Antibody Fv designs against a glutaredoxin domain-containing protein

The target was a glutaredoxin domain-containing protein from the Terrabacteria group: MQLGPVITMFGRTRYCPDVTRARTRLAEHGLTWIEHDVEADPSAAERMRALTGRSNVPTLLIGEAVLVEPSVAAIDATLDAAGLLHDQGTARIEPS

The starting Fv, with heavy (HC) and light (LC) chains each numbered sequentially, was: VH: EVQLVESGGGLIQPGGSLRLSCAASGLDLEDNLMSWVRQAPGKGLEWVSVLIAELVSYYAGSVKGRFTISRDNSKNTLYLQMNSLRAEDTAVYYCARDRVKRGMDVWGQGTTVTVSS VL: DIQMTQSPSSLSASVGDRVTITCRASQSVYTRLNWYQQKPGKAPKLLIYAASSLQSGVPSRFSGSGSGTDFTLTISSLQPEDFATYYCQQARSIASITFGPGTKVDIK

Predicted complex (target, then binder):
Amino acid sequence: MQLGPVITMFGRTRYCPDVTRARTRLAEHGLTWIEHDVEADPSAAERMRALTGRSNVPTLLIGEAVLVEPSVAAIDATLDAAGLLHDQGTARIEPS
Amino acid sequence: EVQLVESGGGLIQPGGSLRLSCAASGLDLEDNLMSWVRQAPGKGLEWVSVLIAELVSYYAGSVKGRFTISRDNSKNTLYLQMNSLRAEDTAVYYCARDRVKRGMDVWGQGTTVTVSS
Amino acid sequence: DIQMTQSPSSLSASVGDRVTITCRASQSVYTRLNWYQQKPGKAPKLLIYAASSLQSGVPSRFSGSGSGTDFTLTISSLQPEDFATYYCQQARSIASITFGPGTKVDIK
Repeated sequence: MQLGPVITMFGRTRYCPDVTRARTRLAEHGLTWIEHDVEADPSAAERMRALTGRSNVPTLLIGEAVLVEPSVAAIDATLDAAGLLHDQGTARIEPS
Repeated sequence: EVQLVESGGGLIQPGGSLRLSCAASGLDLEDNLMSWVRQAPGKGLEWVSVLIAELVSYYAGSVKGRFTISRDNSKNTLYLQMNSLRAEDTAVYYCARDRVKRGMDVWGQGTTVTVSS
Repeated sequence: DIQMTQSPSSLSASVGDRVTITCRASQSVYTRLNWYQQKPGKAPKLLIYAASSLQSGVPSRFSGSGSGTDFTLTISSLQPEDFATYYCQQARSIASITFGPGTKVDIK
């Protein structure tokens, strides 16, 4: 069981290079996430807009952190901040 | 050549506000994590803040709620907005590229903030 | 917060001496430990990252070792230009970074 915050992605099934890059990077880390298709699900689109004020995908939620169209570096750093990387002793993350 | 140049330091009274700038050349701030690190006179280094993305930043407990890190990508410039300044905020402030587990590998020259009545 | 200590706080040594500086973390930082050199009036310079990896352009007389809570920086043959203060820094998480208090190295 993955300890630590849930990862949510607002994306779309229709090809988008930025969404694909985000999926690929999370998978490279061996992580799982909840994904919402903002084109297929109007309530997901509305929630994303309420969080960010924007309609841009991908939008990632990692714990309380909100990433709009993030770079790979920003994804990695936010995973690091959440303690979700393998070289952070992935078995358990201590509250600080 | 990668270069970071801090500016905006000065003398300010307690309770005042000041905005520091860090102009970058040879790297894009949009693609890099940036930290502020400060050093009080005669003391060690103290990490202050990191900017990961527009909406994702972290702060040392001593400055949380008073300082805000941000950037302007069109100017390739990092900022530190410092409010409610205290005497203990007196320090040289450095900006640095933060590679996390690979360390802070590029540093500016620092800008001096003095908080004194 | 992860507290960092360094030992000794200061030392004096001769050119050619082997110098060893230790750093201890209050909890495991795995291998996420970096070392910096700072000369008076200058910005810090990264020497070692990930406990033992030598940063590009840093002389091979500098080396790092350790994991978990105990770390060592070694200068195998001290040179006059190594007069500086040395800081360790834990990077267990980007969200909370701590530097050690520093070790001042004076050269006789």

All structures and binding outcomes described here were predicted by computation, and none came from an assay.

The first design introduced LC S93T in CDR-L3, and predicted binding was about the same as for the starting Fv. Serine and threonine alike only grazed target D80, A81 and Q88, so the added methyl group apparently found little to do. Elsewhere, HC V100 settled against target D80. The starting Fv remained the reference, the design on which each new one was built and against which it was compared.

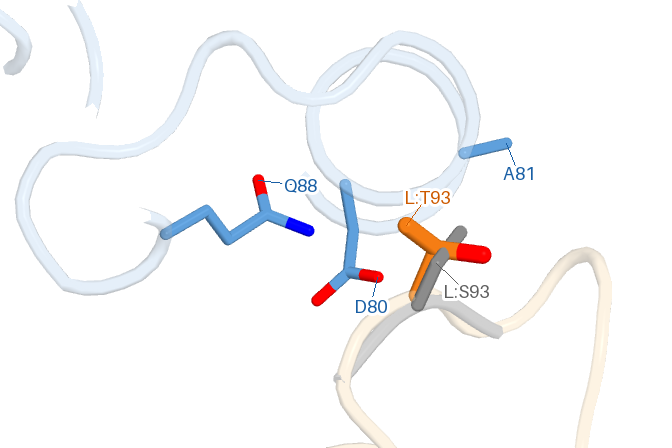
LC S93T near target D80, A81 and Q88, with the old side chain in gray, the new one in orange and target residues in blue. These views use one predicted model apiece and draw its polar contacts as dashes; a bond that most other predictions lack is treated as absent in the text.

HC V100M, in CDR-H3, was predicted to bind better. Valine had scarcely reached target D80, whereas methionine lay against D76, A77 and D80 on a target helix. Its longer, flexible side chain probably spanned a gap, covering the alanine and the nonpolar parts of the aspartates. This design became the reference.

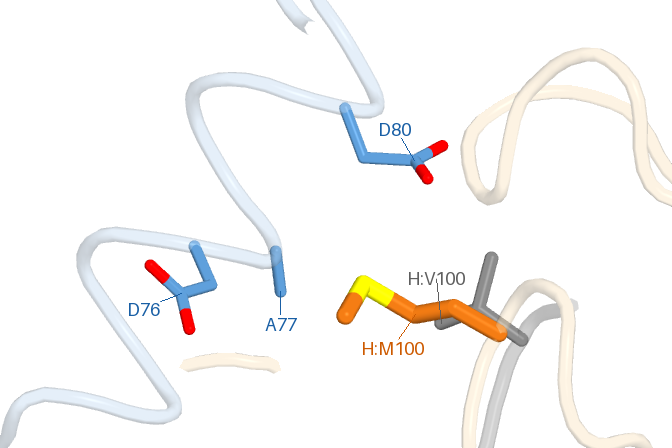
HC V100M with target D76, A77 and D80.

With HC E30Y in CDR-H1, predicted binding was stronger. Glutamate had only brushed target S71. Tyrosine packed against S71 and hydrogen-bonded to the backbone of target E69 and S71, while its own backbone also bonded to S71. This hold on a target loop seemed to outweigh the loss of the salt bridge from HC E54 to target R54 and of LC Y30's packing against target G89. The mutation was carried forward.

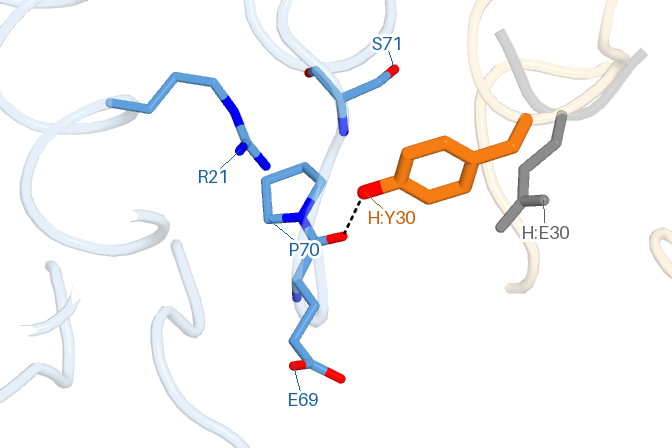
HC E30Y with target R21, E69, P70 and S71.

LC T31S, in CDR-L1, left predicted binding essentially unchanged. Neither residue made a lasting contact with the target, which fitted the indifference to losing a methyl group. Neighboring LC Y30 regained its contact with target G89 without evident benefit, and the reference stayed as it was.

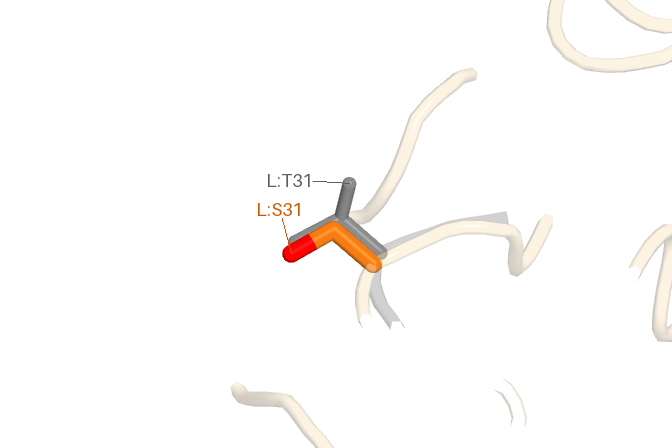
LC T31S, with no target residue close enough to be drawn.

LC Y30G, in the same loop, was predicted to bind about as well as the reference. There the tyrosine had only skimmed target D87 and Q88, and glycine made no persistent contact. That a whole aromatic ring could go suggested that it contributed little. The mutation was not kept.

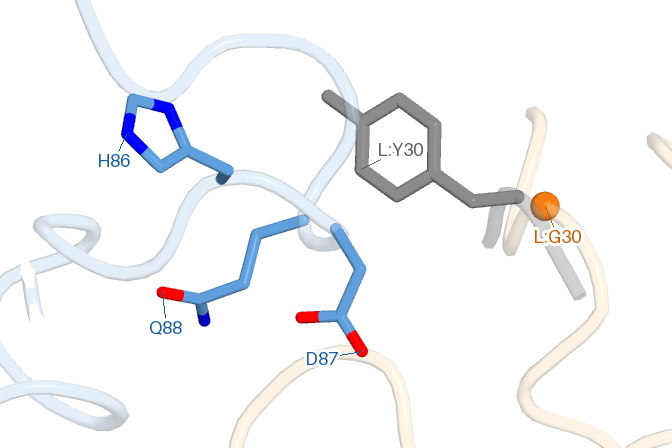
LC Y30G with target H86, D87 and Q88.

HC D31K, in CDR-H1, gave a far poorer predicted binder. Lysine, like aspartate, made only glancing contact with target S71 and A73. Next door, however, HC Y30 lost its packing and hydrogen bonds with S71, and the return of the salt bridge between HC E54 and target R54 did not compensate. The charge reversal may have shifted how CDR-H1 met the target loop. The design was discarded.

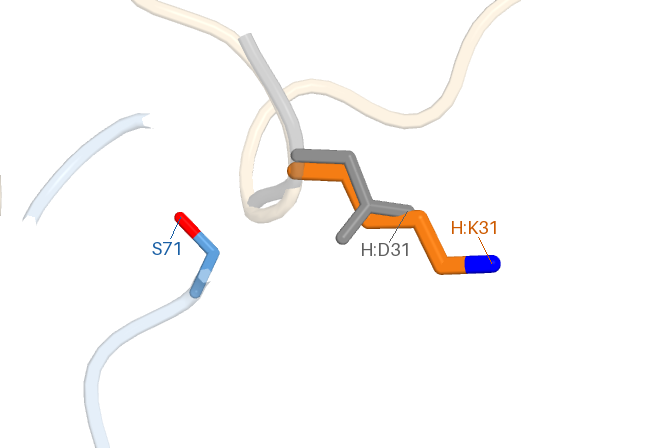
HC D31K beside target S71.

LC T31S/A91E, changing CDR-L1 and CDR-L3 together, was predicted to stabilize the complex. Neither position had a steady contact with the target before or after, so the contacts did not explain the gain. LC T31S alone had been neutral, which pointed to LC A91E or to the combination, although the glutamate was never tried by itself. Both mutations entered the reference.

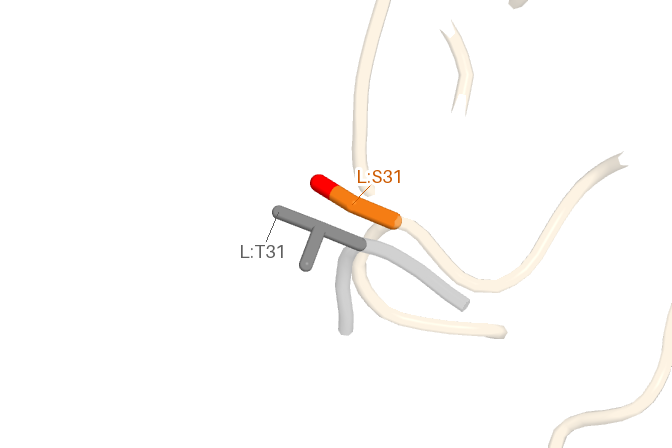
The LC T31S mutation of this pair, with no target residue near enough to show.

LC Y30L made no appreciable difference to predicted binding. In the new reference this CDR-L1 tyrosine rested against target Q88, and leucine did the same. Together with the earlier glycine, this suggested a tolerant position with no particular need for a ring or a hydroxyl. Tyrosine was retained.

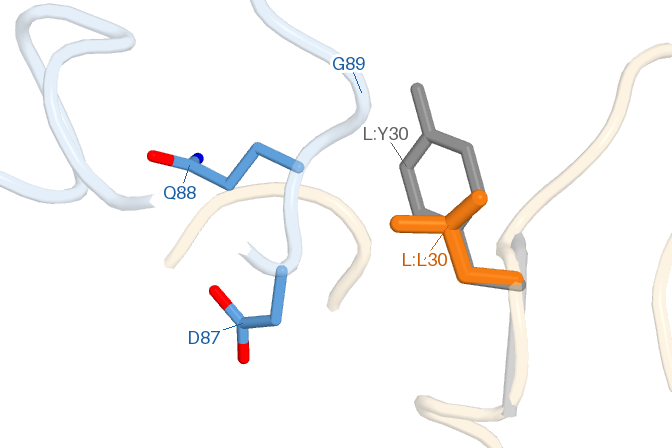
LC Y30L with target D87, Q88 and G89.

HC A53F, in CDR-H2, was predicted to bind much worse. Alanine had lain just within reach of target L67 and A74. Phenylalanine packed against target A73 and A74, and LC Y30 gained a hydrogen bond to the backbone of target Q88, but HC Y30 lost its hydrogen bonds with target E69 and S71. The bulky ring probably made room for itself at the expense of CDR-H1. The reference kept alanine.

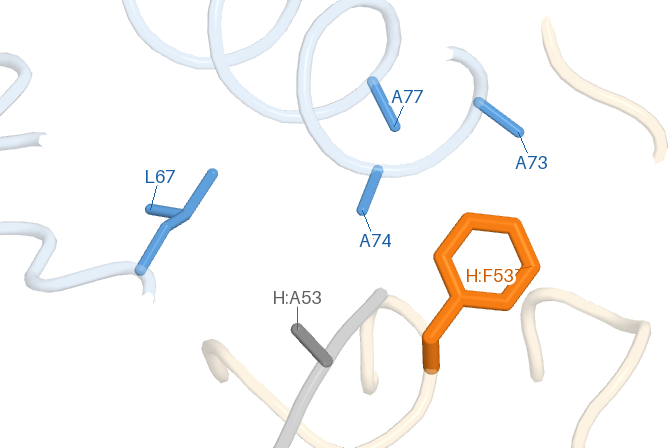
HC A53F with target L67, A73, A74 and A77.

For HC Y30D/A53L, in CDR-H1 and CDR-H2, predicted binding was far weaker. Aspartate kept none of the tyrosine's contacts with target E69 and S71, and its charge may have been unwelcome near E69. Leucine pressed against target L67 and A74 more closely than alanine had, yet packing was lost between HC L33 and target A73 and between LC I94 and target A77. Both a lost anchor and crowding were plausible causes, and their shares could not be separated. Neither mutation was kept.

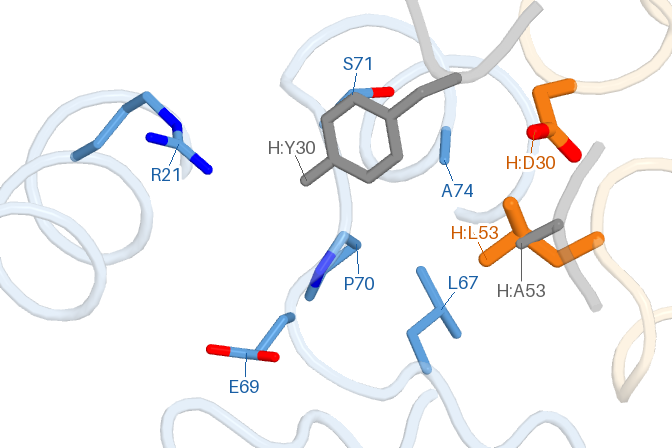
HC Y30D/A53L with target R21, L67, E69, P70, S71 and A74.

HC Y30E/M100V, which restored two starting residues, was predicted to destabilize the complex. Glutamate gave up the tyrosine's hydrogen bonds and hardly met target S71, while valine packed against target A77 and D80 but fell short of D76. HC E54 again paired with target R54 without making up the difference. The result agreed with the earlier separate gains from tyrosine and methionine, and both stayed in the reference.

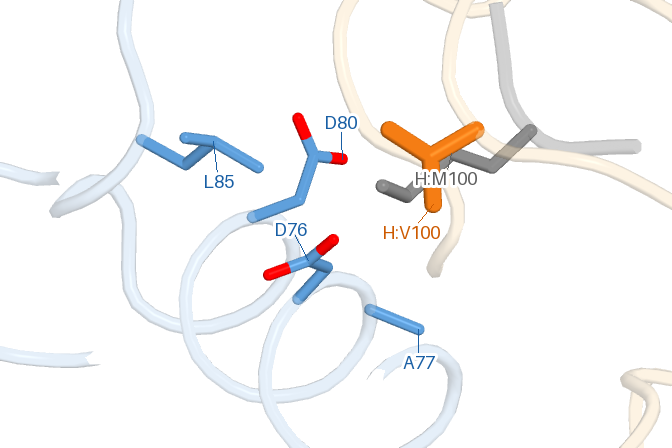
The HC M100V mutation of this pair, with target D76, A77, D80 and L85.

HC D31V/M100H, in CDR-H1 and CDR-H3, was a much poorer predicted binder. Valine packed against target S71, which aspartate had only grazed, while HC Y30 lost its packing and hydrogen bonds with that serine. Histidine stayed against target A77 and D80 and added a hydrogen bond to D80, but lacked methionine's contact with D76. The disturbance of HC Y30 resembled that seen with HC D31K, although either mutation could have contributed to the decline. The reference was unchanged.

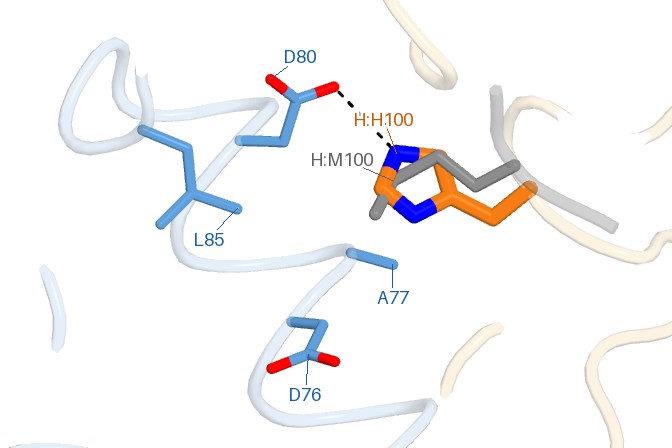
The HC M100H mutation of this pair, with target D76, A77, D80 and L85.

HC L55P, in CDR-H2, weakened predicted binding. Leucine had packed against V66 on a target strand, and proline barely reached it. Losing this hydrophobic contact with nothing in its place was a likely cause, and proline's restricted backbone may also have suited the loop poorly. The mutation was dropped.

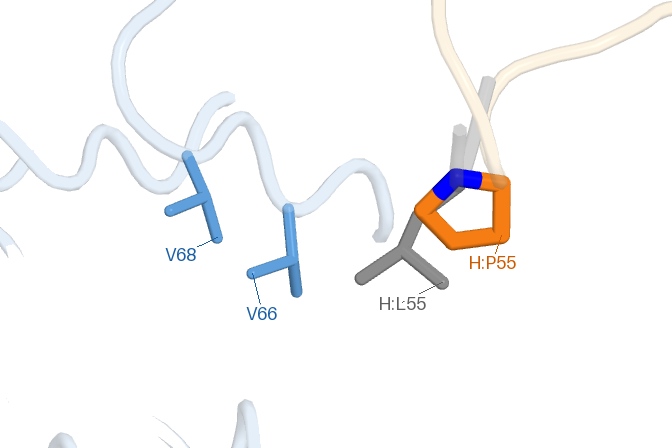
HC L55P with target V66 and V68.

HC L33M/K101Y, in CDR-H1 and CDR-H3, was predicted to destabilize the complex greatly. Methionine kept leucine's contact with target A77 but not with A73. Tyrosine exchanged lysine's salt bridge to target D87 for a hydrogen bond to D80 and packing against D80, T90 and I93. HC M100 also reached target I93, while HC Y30 lost its hold on target S71. The new contacts apparently did not repay those lost, though neither mutation could be blamed individually. The design was set aside.

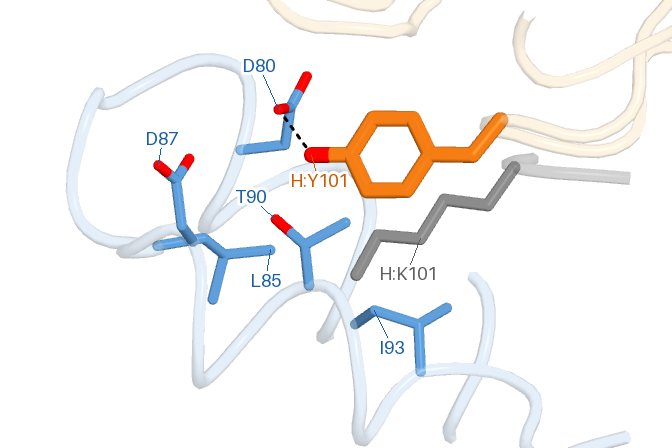
The HC K101Y mutation of this pair, with target D80, L85, D87, T90 and I93.

HC I52L/L55Y, both in CDR-H2, was on a par with the reference in predicted binding. Leucine at HC 52 kept isoleucine's contact with target A77 but lost A74, and tyrosine at HC 55 packed against target V68 in place of V66. HC L33 also slipped off target A73. The new strand contact may have offset these losses, or each change may have mattered little. Neither mutation was adopted.

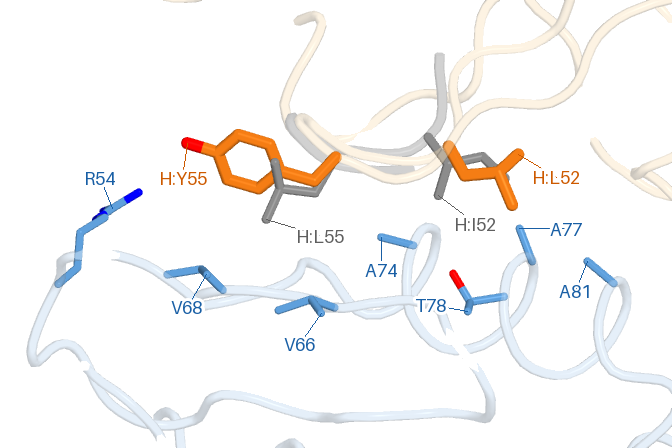
HC I52L/L55Y with target R54, V66, V68, A74, A77, T78 and A81.

With HC D31Y in CDR-H1, predicted binding stayed about level. Tyrosine, like aspartate, only brushed target S71 and A73. HC L33 lost contact with A73, and the backbone of HC Y30 lost its bond to S71, but HC Y30 still packed there and bonded to the target backbone. A negative charge at HC 31 therefore seemed dispensable, and what a substitution did to its neighbor probably mattered more. The reference kept aspartate.

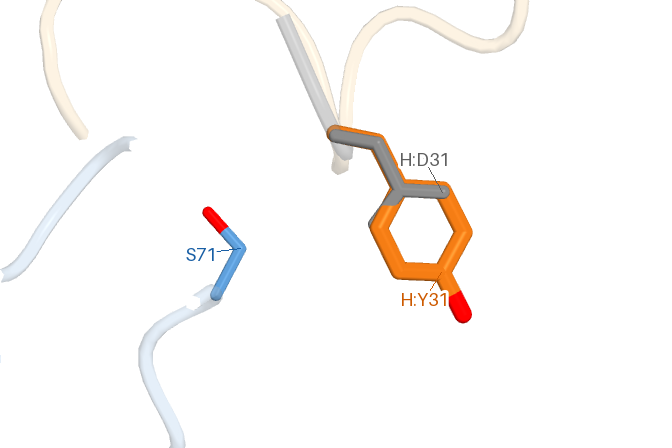
HC D31Y beside target S71.

HC K101R, in CDR-H3, yielded a comparable predicted binder. Lysine had formed a salt bridge with target D87. Arginine formed one with target D80 instead, hydrogen-bonded to the backbone of H86 and D87, and packed against D87 and G89. Keeping a positive charge beside this acidic patch may have been what counted, since the added contacts brought no clear gain. Lysine stayed in place.

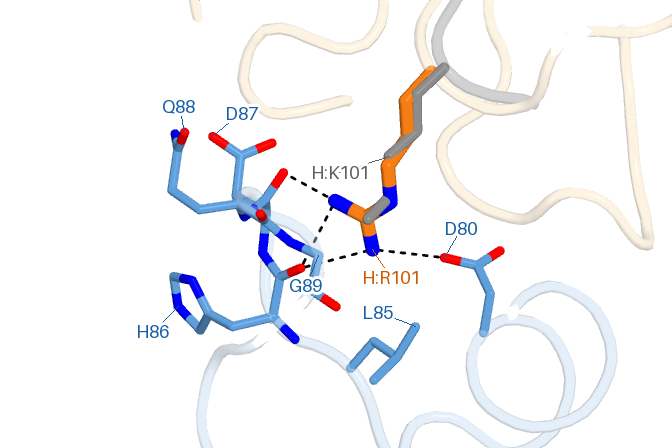
HC K101R with target D80, L85, H86, D87, Q88 and G89.

HC L55R, in CDR-H2, was predicted to bind about equally well. Arginine left target V66, packed against target T52 and V68, and hydrogen-bonded to the backbone of T52. It also brought its positive charge close to target R54, which may have cancelled any benefit. The mutation was not taken up.

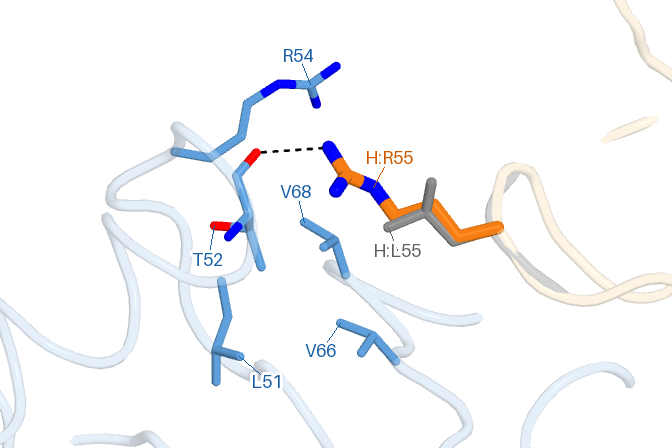
HC L55R with target L51, T52, R54, V66 and V68.

The best design overall combined HC E30Y/V100M with LC T31S/A91E and was predicted to bind far better than the starting Fv, with a confidently modelled interface. Its sequence was: VH: EVQLVESGGGLIQPGGSLRLSCAASGLDLYDNLMSWVRQAPGKGLEWVSVLIAELVSYYAGSVKGRFTISRDNSKNTLYLQMNSLRAEDTAVYYCARDRMKRGMDVWGQGTTVTVSS VL: DIQMTQSPSSLSASVGDRVTITCRASQSVYSRLNWYQQKPGKAPKLLIYAASSLQSGVPSRFSGSGSGTDFTLTISSLQPEDFATYYCQQERSIASITFGPGTKVDIK

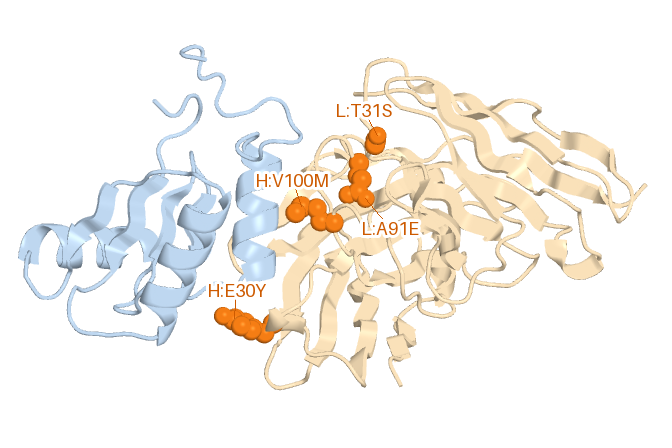
The whole final complex, with the target in pale blue, the binder in pale orange and the side chains that differ from the start as orange spheres.

Taken together, the predictions favored nonpolar cover for the target's alanine-rich helix and neighboring strand. HC L33, HC I52, HC Y58, LC I94 and LC A95 between them covered target A73, A74, A77 and A81, while HC V56 met target A65 and L67. At HC 100, a long, flexible methionine reaching target D76, A77 and D80 was preferred to valine. HC 55 accepted leucine, arginine or, in a paired design, tyrosine, each large enough to reach target V66 or V68.

Around this patch, the predictions favored polar anchors. Tyrosine at HC 30 held the target loop at E69 and S71. Positive side chains faced target D80 and D87, with lysine or arginine serving at HC 101 and the unvaried LC R32 bridging to both aspartates. LC T31S/A91E was favored for reasons the contacts did not reveal, while LC 30 and LC 93 tolerated the substitutions tried.

The predictions disfavored lysine at HC 31, proline at HC 55 and bulk at HC 53, most clearly phenylalanine, as well as the pairs HC D31V/M100H and HC L33M/K101Y. Every large fall in predicted binding came with the loss of the hydrogen bonding between HC 30 and target S71, although the milder fall with HC Y30E/M100V suggested that this was not the whole cause. Preserving that anchor was favored over adding packing nearby or recovering the salt bridge from HC E54 to target R54.